Designing an antibody against the UPF0102 protein B7Z04_06480

The target is B7Z04_06480, a UPF0102 protein from Rhodobacterales, or possibly one domain of it.

Target sequence: MPFDFVSTPVQRSRSARGRRNHHSGHAAEGSVARHYESRGIAICARNWRGATGEIDLIGRDGDVVVFVEVKQSRTHDLAASHLSRAQVGRIFATVDEFLAGEPEGLLTDVRIDLALVDGQGRIDVVENAFAG

The binder is an antibody Fv, with a heavy chain (HC) and a light chain (LC).

Starting design: VH: EVKLHQSGAELVNPGASVKISCKAPGYTPPISFTEWVKQRPGHGLEWIGEILDYFGTTNYNEKFKDKATFTADTSSNTAYMQLSSLTSDDSAVYYCAKGQKIYWGQGTTVTVSS VL: DIELTQSPSSMYASLGERVTITCKASQDIENFLNWFQQKPGKSPKTLIYHASKLVDGVPSRFSGSGSGQDYSLIISSLEFEDMGIYYCLQLLSDPLTFGGGTKLELK

Backbone model:
Amino acid sequence: MPFDFVSTPVQRSRSARGRRNHHSGHAAEGSVARHYESRGIAICARNWRGATGEIDLIGRDGDVVVFVEVKQSRTHDLAASHLSRAQVGRIFATVDEFLAGEPEGLLTDVRIDLALVDGQGRIDVVENAFAG
Amino acid sequence: EVKLHQSGAELVNPGASVKISCKAPGYTPPISFTEWVKQRPGHGLEWIGEILDYFGTTNYNEKFKDKATFTADTSSNTAYMQLSSLTSDDSAVYYCAKGQKIYWGQGTTVTVSS
Amino acid sequence: DIELTQSPSSMYASLGERVTITCKASQDIENFLNWFQQKPGKSPKTLIYHASKLVDGVPSRFSGSGSGQDYSLIISSLEFEDMGIYYCLQLLSDPLTFGGGTKLELK
Repeated sequence: MPFDFVSTPVQRSRSARGRRNHHSGHAAEGSVARHYESRGIAICARNWRGATGEIDLIGRDGDVVVFVEVKQSRTHDLAASHLSRAQVGRIFATVDEFLAGEPEGLLTDVRIDLALVDGQGRIDVVENAFAG
Repeated sequence: EVKLHQSGAELVNPGASVKISCKAPGYTPPISFTEWVKQRPGHGLEWIGEILDYFGTTNYNEKFKDKATFTADTSSNTAYMQLSSLTSDDSAVYYCAKGQKIYWGQGTTVTVSS
Repeated sequence: DIELTQSPSSMYASLGERVTITCKASQDIENFLNWFQQKPGKSPKTLIYHASKLVDGVPSRFSGSGSGQDYSLIISSLEFEDMGIYYCLQLLSDPLTFGGGTKLELK
């Protein structure tokens, strides 16, 4: 039995082998989430996916819903260079999808931030970056 | 209400350069894209490219890569397009446009004399 | 490049008539489509963004619909001031591209 014999059950494992979220920028998003939480903004969703796109982080600052786009590269300038018109458009469309589930709907107070992360893990936030 | 104001009409000699400005005094988001568009009778509308004003990041239509240069001055909320080595094919109305909703400027007519 | 094909290229319509203008994209453009109007000698004016969202200050007789490759601009009851040329614009992929226009004239 080629692959079934794994482990042995191991124990499987332990464990801890439960579901794991790996790879895709989780480290940068985790750092940004902690950055917001240390400033009193509770992060209530990560990688929220709508029909149109995905929001990296969603938090709440009182009655304001804060949407955060996270960009990572070796430098903040390089991270910023990854921002495109189509991506910004998907963020807006996905924000509208999220708001459809909120008690105040499209009347909800919102803020959309851009968080830039460099190779040293330093975070630069442009608050209310796409307001309008 | 958002109103984009472009610099005035230009009458220029072949081979010269022109710099068109686009001011957006009522448009306040720190991060926005400014699009540049060319319109000639019988040729429709052509996208020249865009600049992400806050970061200065540019993206050119390959057709215009050697013709147009974009800059922005965030302190004055003004974007610029310079057109170089002008020929009669560059005679057109040039528009700036901004934002996800695409608010248009009034246009700048460039006429390249014979 | 994403090609946008508008239909019709021109049309005549009467006041009060429902007008539909279509824009077909050569690939799925994910609702990244704007509609704008241009009157002779004037600058463009955006009516609809993201396929169906009405720009503030645009009369409610204008609406947009569609998804994927097929989009429509609808004027529910034509008014005299609606004469002009209508364009679609896709914003999904560089280079941004425009439809060929639909000239709307009073019958």

The site combines helical residues such as Arg85, Arg90 and Asp96, the strand residues Leu114, Leu116 and Val126, and loops including Leu83 and Glu127 to Ala131. Residues labelled HC or LC are the binder's, and all others are the target's. Numbering is sequential along each chain.

All structures and effects here come from comparing computer predictions, and none is measured. Each step makes substitutions in the incumbent, the best design so far.

Q: What happens when HC Pro29, lying against Ala131, changes to Ser, and HC Leu52, against Leu83, to Asn?

A: Predicted binding is stronger, and this becomes the incumbent. In a shifted pose, HC Ser29 hydrogen-bonds to the Ala129 backbone and touches Phe130 and Ala131, while HC Asn52 only grazes Leu83. Serine can donate hydrogen bonds where proline cannot, which may help, though neither substitution is tested alone.

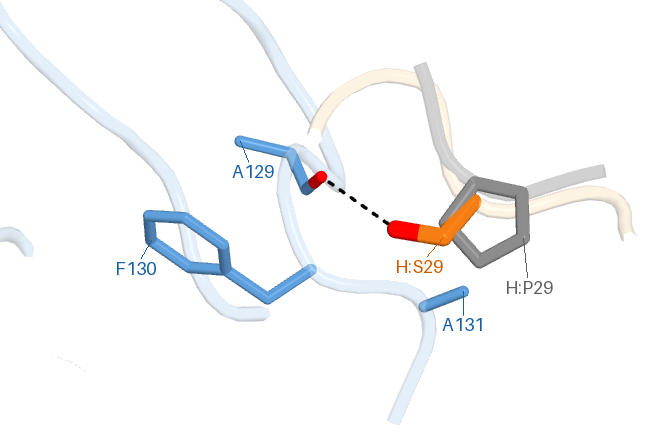
HC Pro29 to Ser beside Ala129, Phe130 and Ala131, with the old side chain gray, the new orange and the target blue. Only one of the repeated predictions is pictured each time, with dashes for its possible hydrogen bonds; the text goes by what most predictions agree on, which may be fewer bonds.

Q: HC Ile31 meets Leu114, Val126, Ala129 and Phe130; LC Phe32 meets Gly89 and Arg90; LC Lys53 pairs with Asp96; and LC Leu91 bonds to Arg85 through its backbone. What follows from HC Ile31 to Leu, LC Phe32 to Arg, LC Lys53 to Pro and LC Leu91 to Met?

A: The variant scores below the incumbent and is dropped. The binder moves, and HC Leu31 loses its backbone hydrogen bond with Ala129. The Asp96 salt bridge disappears, and LC Arg32 brings positive charge against Arg90. Any of these could be costly.

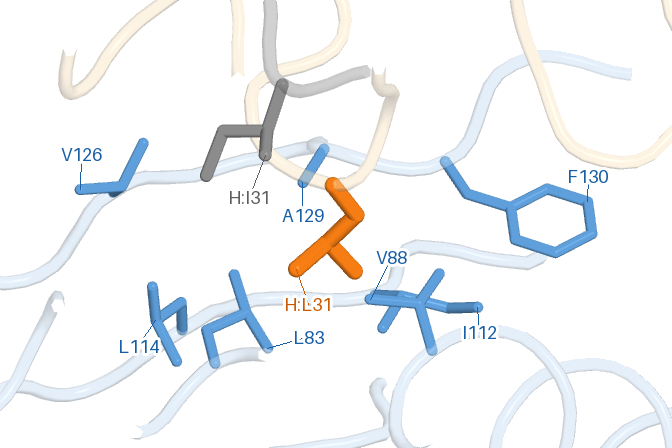
HC Ile31 to Leu, with Leu83, Val88, Leu114 and Ala129.

Q: HC Pro30 rests against Asn128 and Ala129, and HC Thr57 against Ser81. How do HC Pro30 to Lys and HC Thr57 to Ser fare?

A: They score level with the incumbent, which stays. The pose adjusts, and HC Lys30 hydrogen-bonds to the backbones of Glu127 and Ala129, but HC Ser57 lets go of Ser81. Gain and loss may cancel.

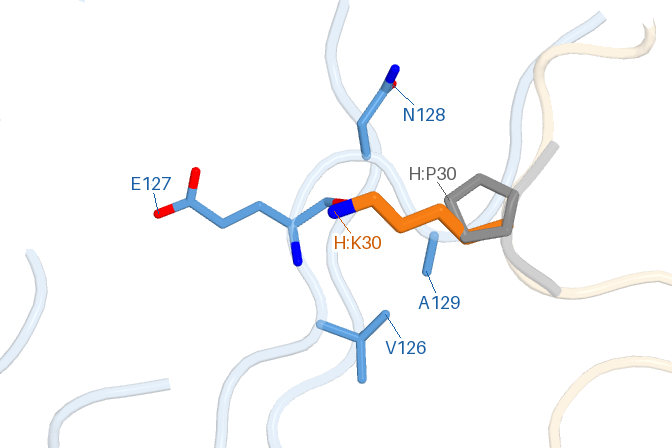
HC Pro30 to Lys, with the stretch from Val126 to Ala129.

Q: What about HC Pro30 to Lys together with LC Pro95 to Ser, where the proline has no lasting target contact?

A: The calculation favors this pair, and both are carried forward. HC Lys30 makes the same hydrogen bonds in a shifted pose. LC Ser95 only brushes Arg85, but the backbones of LC Ser93 and LC Asp94 now bond to it, while the LC Asp94 salt bridge is lost. Removing proline may let this loop settle around the arginine.

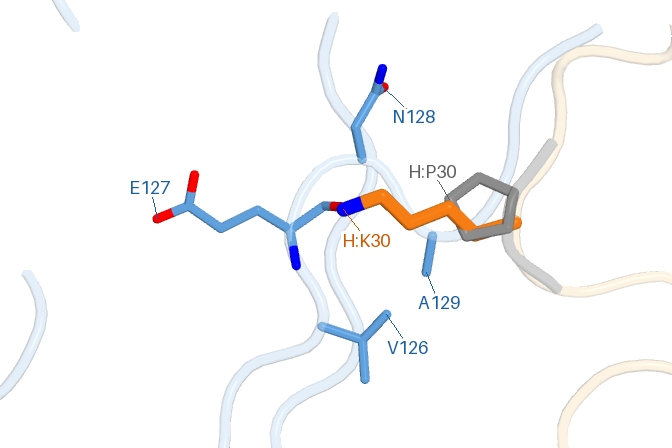
HC Pro30 to Lys, near Glu127, Asn128 and Ala129.

Q: HC Lys101 grazes Gly132, LC Leu92 grazes Ala86 and Arg90, and LC Asn31 and LC Val55 make no stable contact. What comes of HC Lys101 to Val, LC Asn31 to Gly, LC Val55 to Thr and LC Leu92 to Ile?

A: The result is expected to be a stronger binder and becomes the incumbent. None of the new residues engages the target firmly, so their own contacts do not explain it. The effect may be indirect: HC Lys30 now reaches Val126, HC Gln100 leans on Arg85, and LC Phe32 meets Thr52.

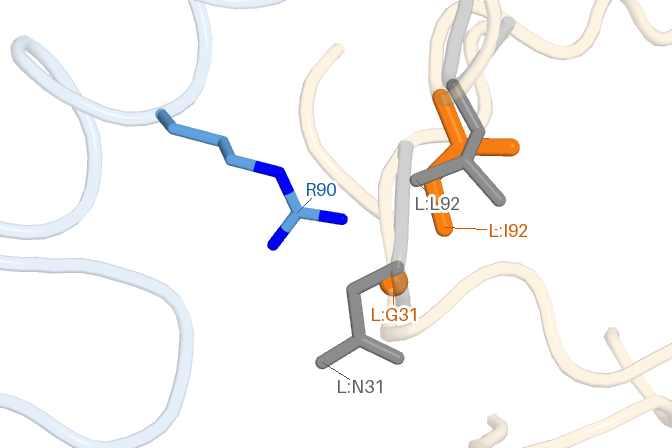
LC Leu92 to Ile and LC Asn31 to Gly, with Arg90.

Q: HC Phe33 covers Leu83, Ser84 and Arg85, and HC Phe55 covers Ala80, Leu114 and Leu116. What do HC Phe33 to Trp and HC Phe55 to Tyr do?

A: Predicted binding is about the same, and neither is kept. The larger HC Trp33 extends to Val88 and Phe130, but HC Tyr55 loses Leu116 and HC Ile31 loses Leu114. The extra packing seems to be offset.

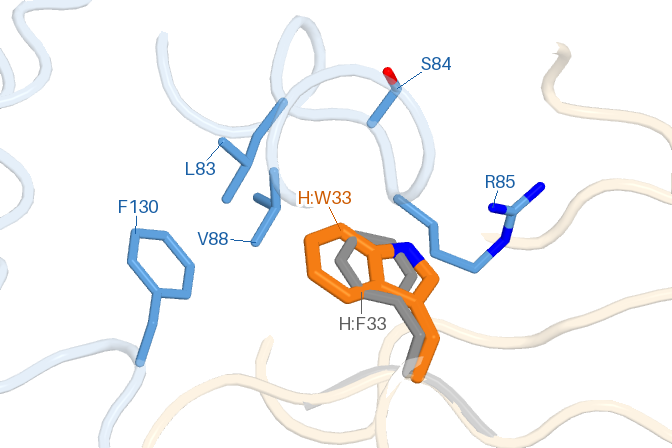
HC Phe33 to Trp, with Leu83, Arg85, Val88 and Phe130.

Q: With HC Tyr54 against Val126 and LC Lys53 paired with Asp96, what is the effect of HC Tyr54 to Pro and LC Lys53 to Ala?

A: Predicted binding is weaker, so the incumbent stands. The binder shifts, and neither new residue holds the target. Giving up both a hydrophobic contact and a salt bridge is the likely cause.

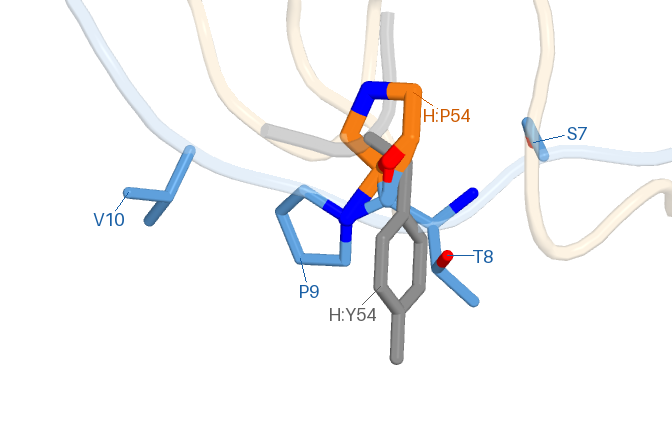
HC Tyr54 to Pro, with the old binder laid onto the new pose and Ser7 to Val10 shown.

Q: HC Ile31 nestles among Leu83, Leu114, Val126, Ala129 and Phe130, and the LC Leu91 backbone bonds to Arg85. How does the design respond to HC Ile31 to Phe and LC Leu91 to Phe?

A: It scores far below the incumbent and is discarded. Both backbone bonds survive, but HC Phe31 trades Val126 for Val88, HC Phe55 loses Leu116, and LC Phe32 loses Thr52 and Gly89. One or both rings may be too bulky for their neighbors to stay seated.

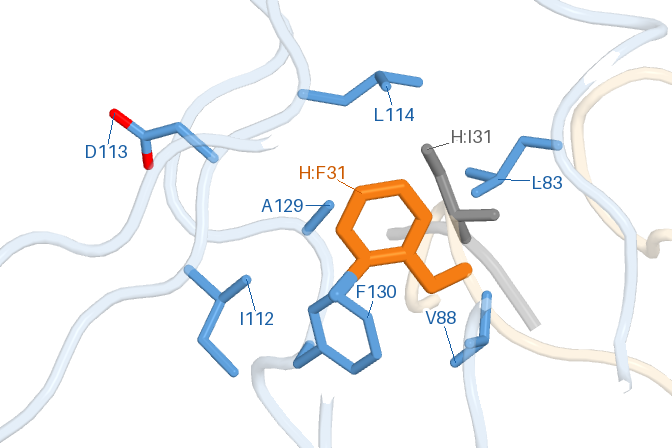
HC Ile31 to Phe, with Leu83, Val88, Leu114 and Phe130.

Q: HC Tyr54 touches Val126, and LC Phe32 spans Thr52, Gly89, Arg90 and Ala93. Where do HC Tyr54 to Met and LC Phe32 to Glu lead?

A: The calculation disfavors them, and they are left behind. HC Met54 keeps Val126, but LC Glu32 merely skims the helix, and LC Glu30 loses its salt bridge with Arg90. This surface probably suits a flat ring better than a charge.

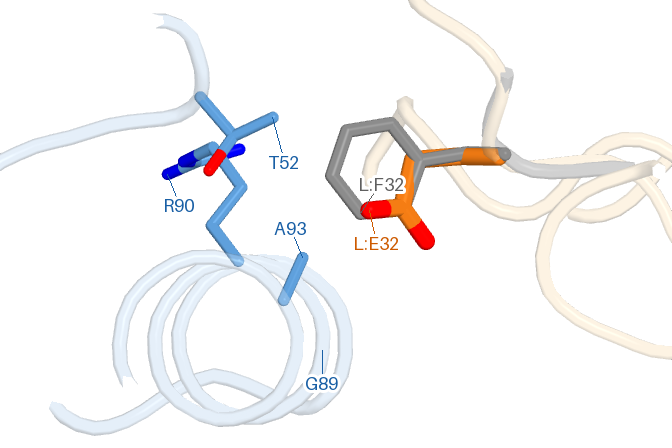
LC Phe32 to Glu, with Thr52, Gly89, Arg90 and Ala93.

Q: HC Ser29 bonds to the backbones of Ala129 and Ala131, and HC Gln100 to that of Arg85. LC Ile92 grazes Ala86 and Arg90, and the LC Asp94 backbone bonds to Arg85. What of HC Ser29 to Ala, HC Gln100 to Trp, LC Ile92 to Leu and LC Asp94 to Lys?

A: This is expected to be a much weaker binder and is not kept. HC Ala29 and HC Trp100 lose the hydrogen bonds, and LC Lys94, though it keeps its bond, puts positive charge near Arg85. These plausible costs cannot be separated.

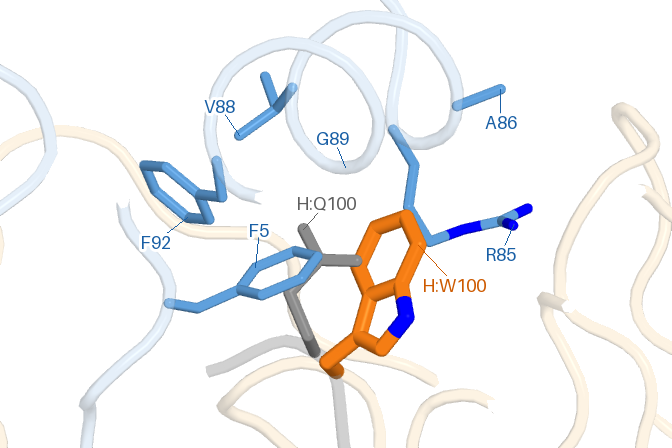
HC Gln100 to Trp, with Arg85, Gly89 and Phe92.

Q: HC Ile31 occupies its hydrophobic patch, while HC Phe33, LC Leu91 and LC Leu96 all contact Arg85. What results from HC Ile31 to Leu, HC Phe33 to Trp, LC Leu91 to Gln and LC Leu96 to Glu?

A: Predicted binding is much weaker, and the incumbent remains. LC Glu96 gains a salt bridge with Arg85, but the binder moves, HC Leu31 loses Leu83, Leu114 and Val126, and LC Gln91 loses its backbone bond. Since HC Trp33 was tolerated earlier, those losses are likelier causes.

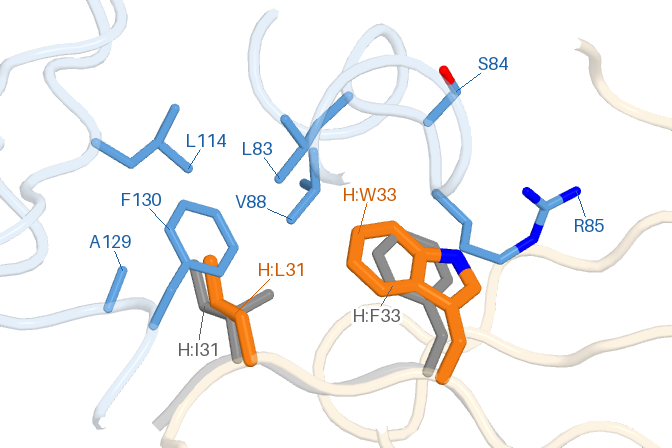
HC Ile31 to Leu and HC Phe33 to Trp, with Leu83, Arg85, Leu114 and Phe130.

Q: HC Ser29 bonds to Ala129 and Ala131, and LC Leu96 lies against Arg85. How do HC Ser29 to Asn and LC Leu96 to Glu compare?

A: The calculation is indifferent, so neither is adopted. HC Asn29 loses the hydrogen bonds, while LC Glu96 again pairs with Arg85, perhaps compensating.

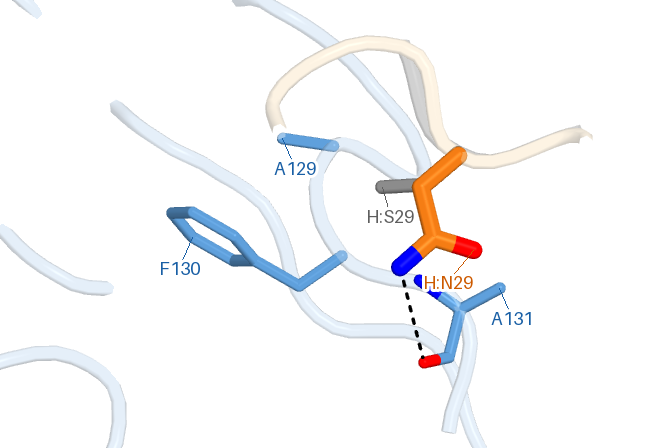
HC Ser29 to Asn, with Ala129, Phe130 and Ala131.

Q: HC Glu35 forms a salt bridge with Arg85, and HC Tyr103 has no lasting target contact. What happens with HC Glu35 to Gln and HC Tyr103 to His?

A: The variant scores about even, leaving the incumbent in place. HC His103 stays clear of the target, and Arg85 loses its salt bridges with both HC Glu35 and HC Glu50. New hydrogen bonds, from HC Gln100 to Arg85 and LC Asp94 to Ser84, may make up the difference.

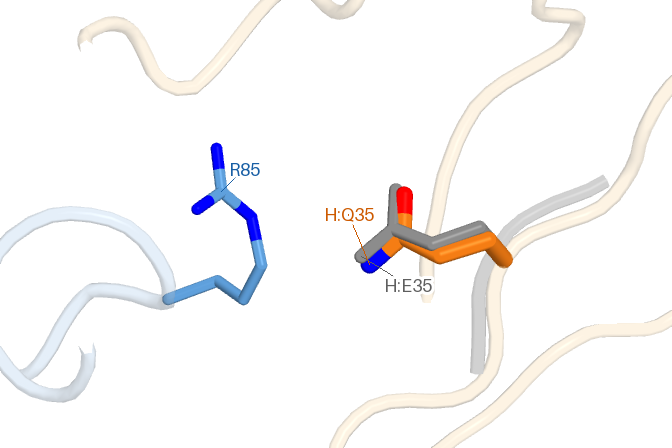
HC Glu35 to Gln, with Arg85.

Q: HC Ile31 and HC Phe33 together cover Leu83 to Arg85 and the patch around Leu114. What follows from HC Ile31 to Asn and HC Phe33 to Asn?

A: The calculation strongly disfavors the pair, which is dropped. No reliable binding arrangement emerges, so contacts cannot be read. Small polar amides probably cannot replace this hydrophobic packing.

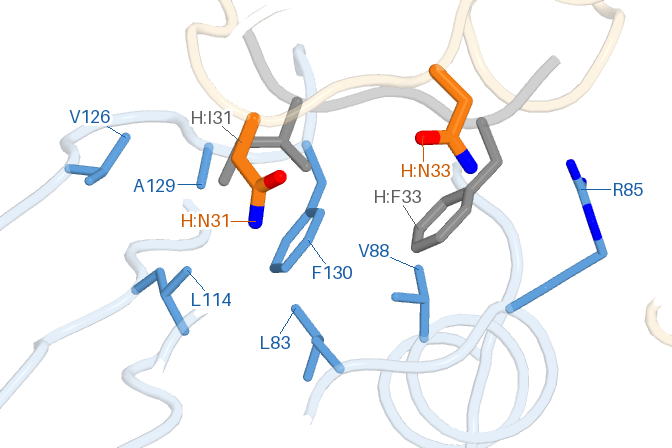
HC Ile31 to Asn and HC Phe33 to Asn, with Leu83, Arg85, Leu114 and Phe130.

Q: HC Phe33 lies over Leu83 to Arg85, and the LC Asp94 backbone bonds to Arg85. What do HC Phe33 to Tyr and LC Asp94 to Glu bring?

A: Predicted binding is essentially unchanged, and the incumbent stays. HC Tyr33 hydrogen-bonds to the backbone from Leu83 to Arg85, and LC Glu94 keeps the existing bond. The new bonds may only repay the cost of burying a hydroxyl.

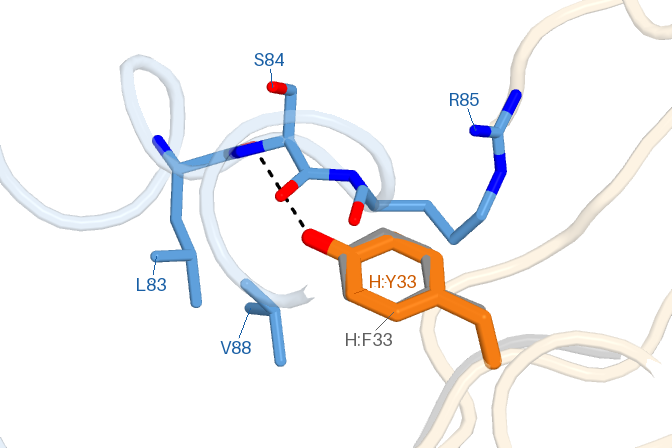
HC Phe33 to Tyr, with Leu83, Ser84, Arg85 and Val88.

The best design comes from the fifth step, has a confidently predicted interface and scores far above the start. It carries HC Ser29, HC Lys30, HC Asn52, HC Val101, LC Gly31, LC Thr55, LC Ile92 and LC Ser95.

Final design: VH: EVKLHQSGAELVNPGASVKISCKAPGYTSKISFTEWVKQRPGHGLEWIGEINDYFGTTNYNEKFKDKATFTADTSSNTAYMQLSSLTSDDSAVYYCAKGQVIYWGQGTTVTVSS VL: DIELTQSPSSMYASLGERVTITCKASQDIEGFLNWFQQKPGKSPKTLIYHASKLTDGVPSRFSGSGSGQDYSLIISSLEFEDMGIYYCLQLISDSLTFGGGTKLELK

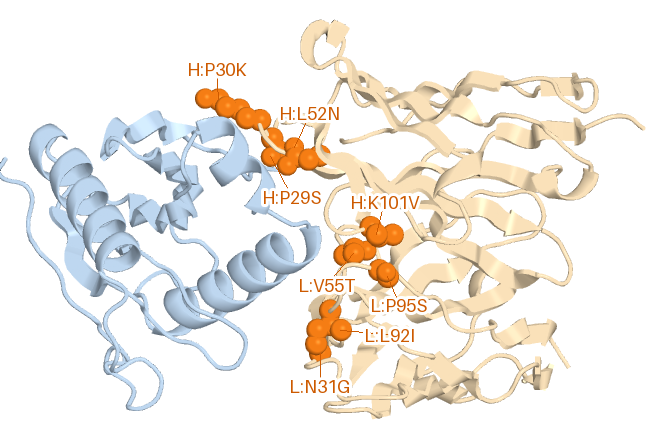
The final complex, with the target pale blue, the binder pale orange and side chains that differ from the start as orange spheres.

Although substitutions always came in groups, the predictions favor a consistent pattern. The loop from Glu127 to Ala131 suits hydrogen-bonding partners, here HC Ser29 and HC Lys30. The neighboring hydrophobic surface suits HC Ile31, flanked by HC Tyr54 and HC Phe55. Arg85 suits an aromatic ring at HC position 33, backbone bonds from LC positions 91, 93 and 94, and polar partners such as HC Gln100; its salt bridges appear replaceable. The helix further along suits LC Phe32, with LC Glu30 facing Arg90 and LC Lys53 facing Asp96.

The predictions disfavor every tested combination that replaces HC Ile31 or LC Leu91, puts a charge at LC position 32, or removes LC Lys53.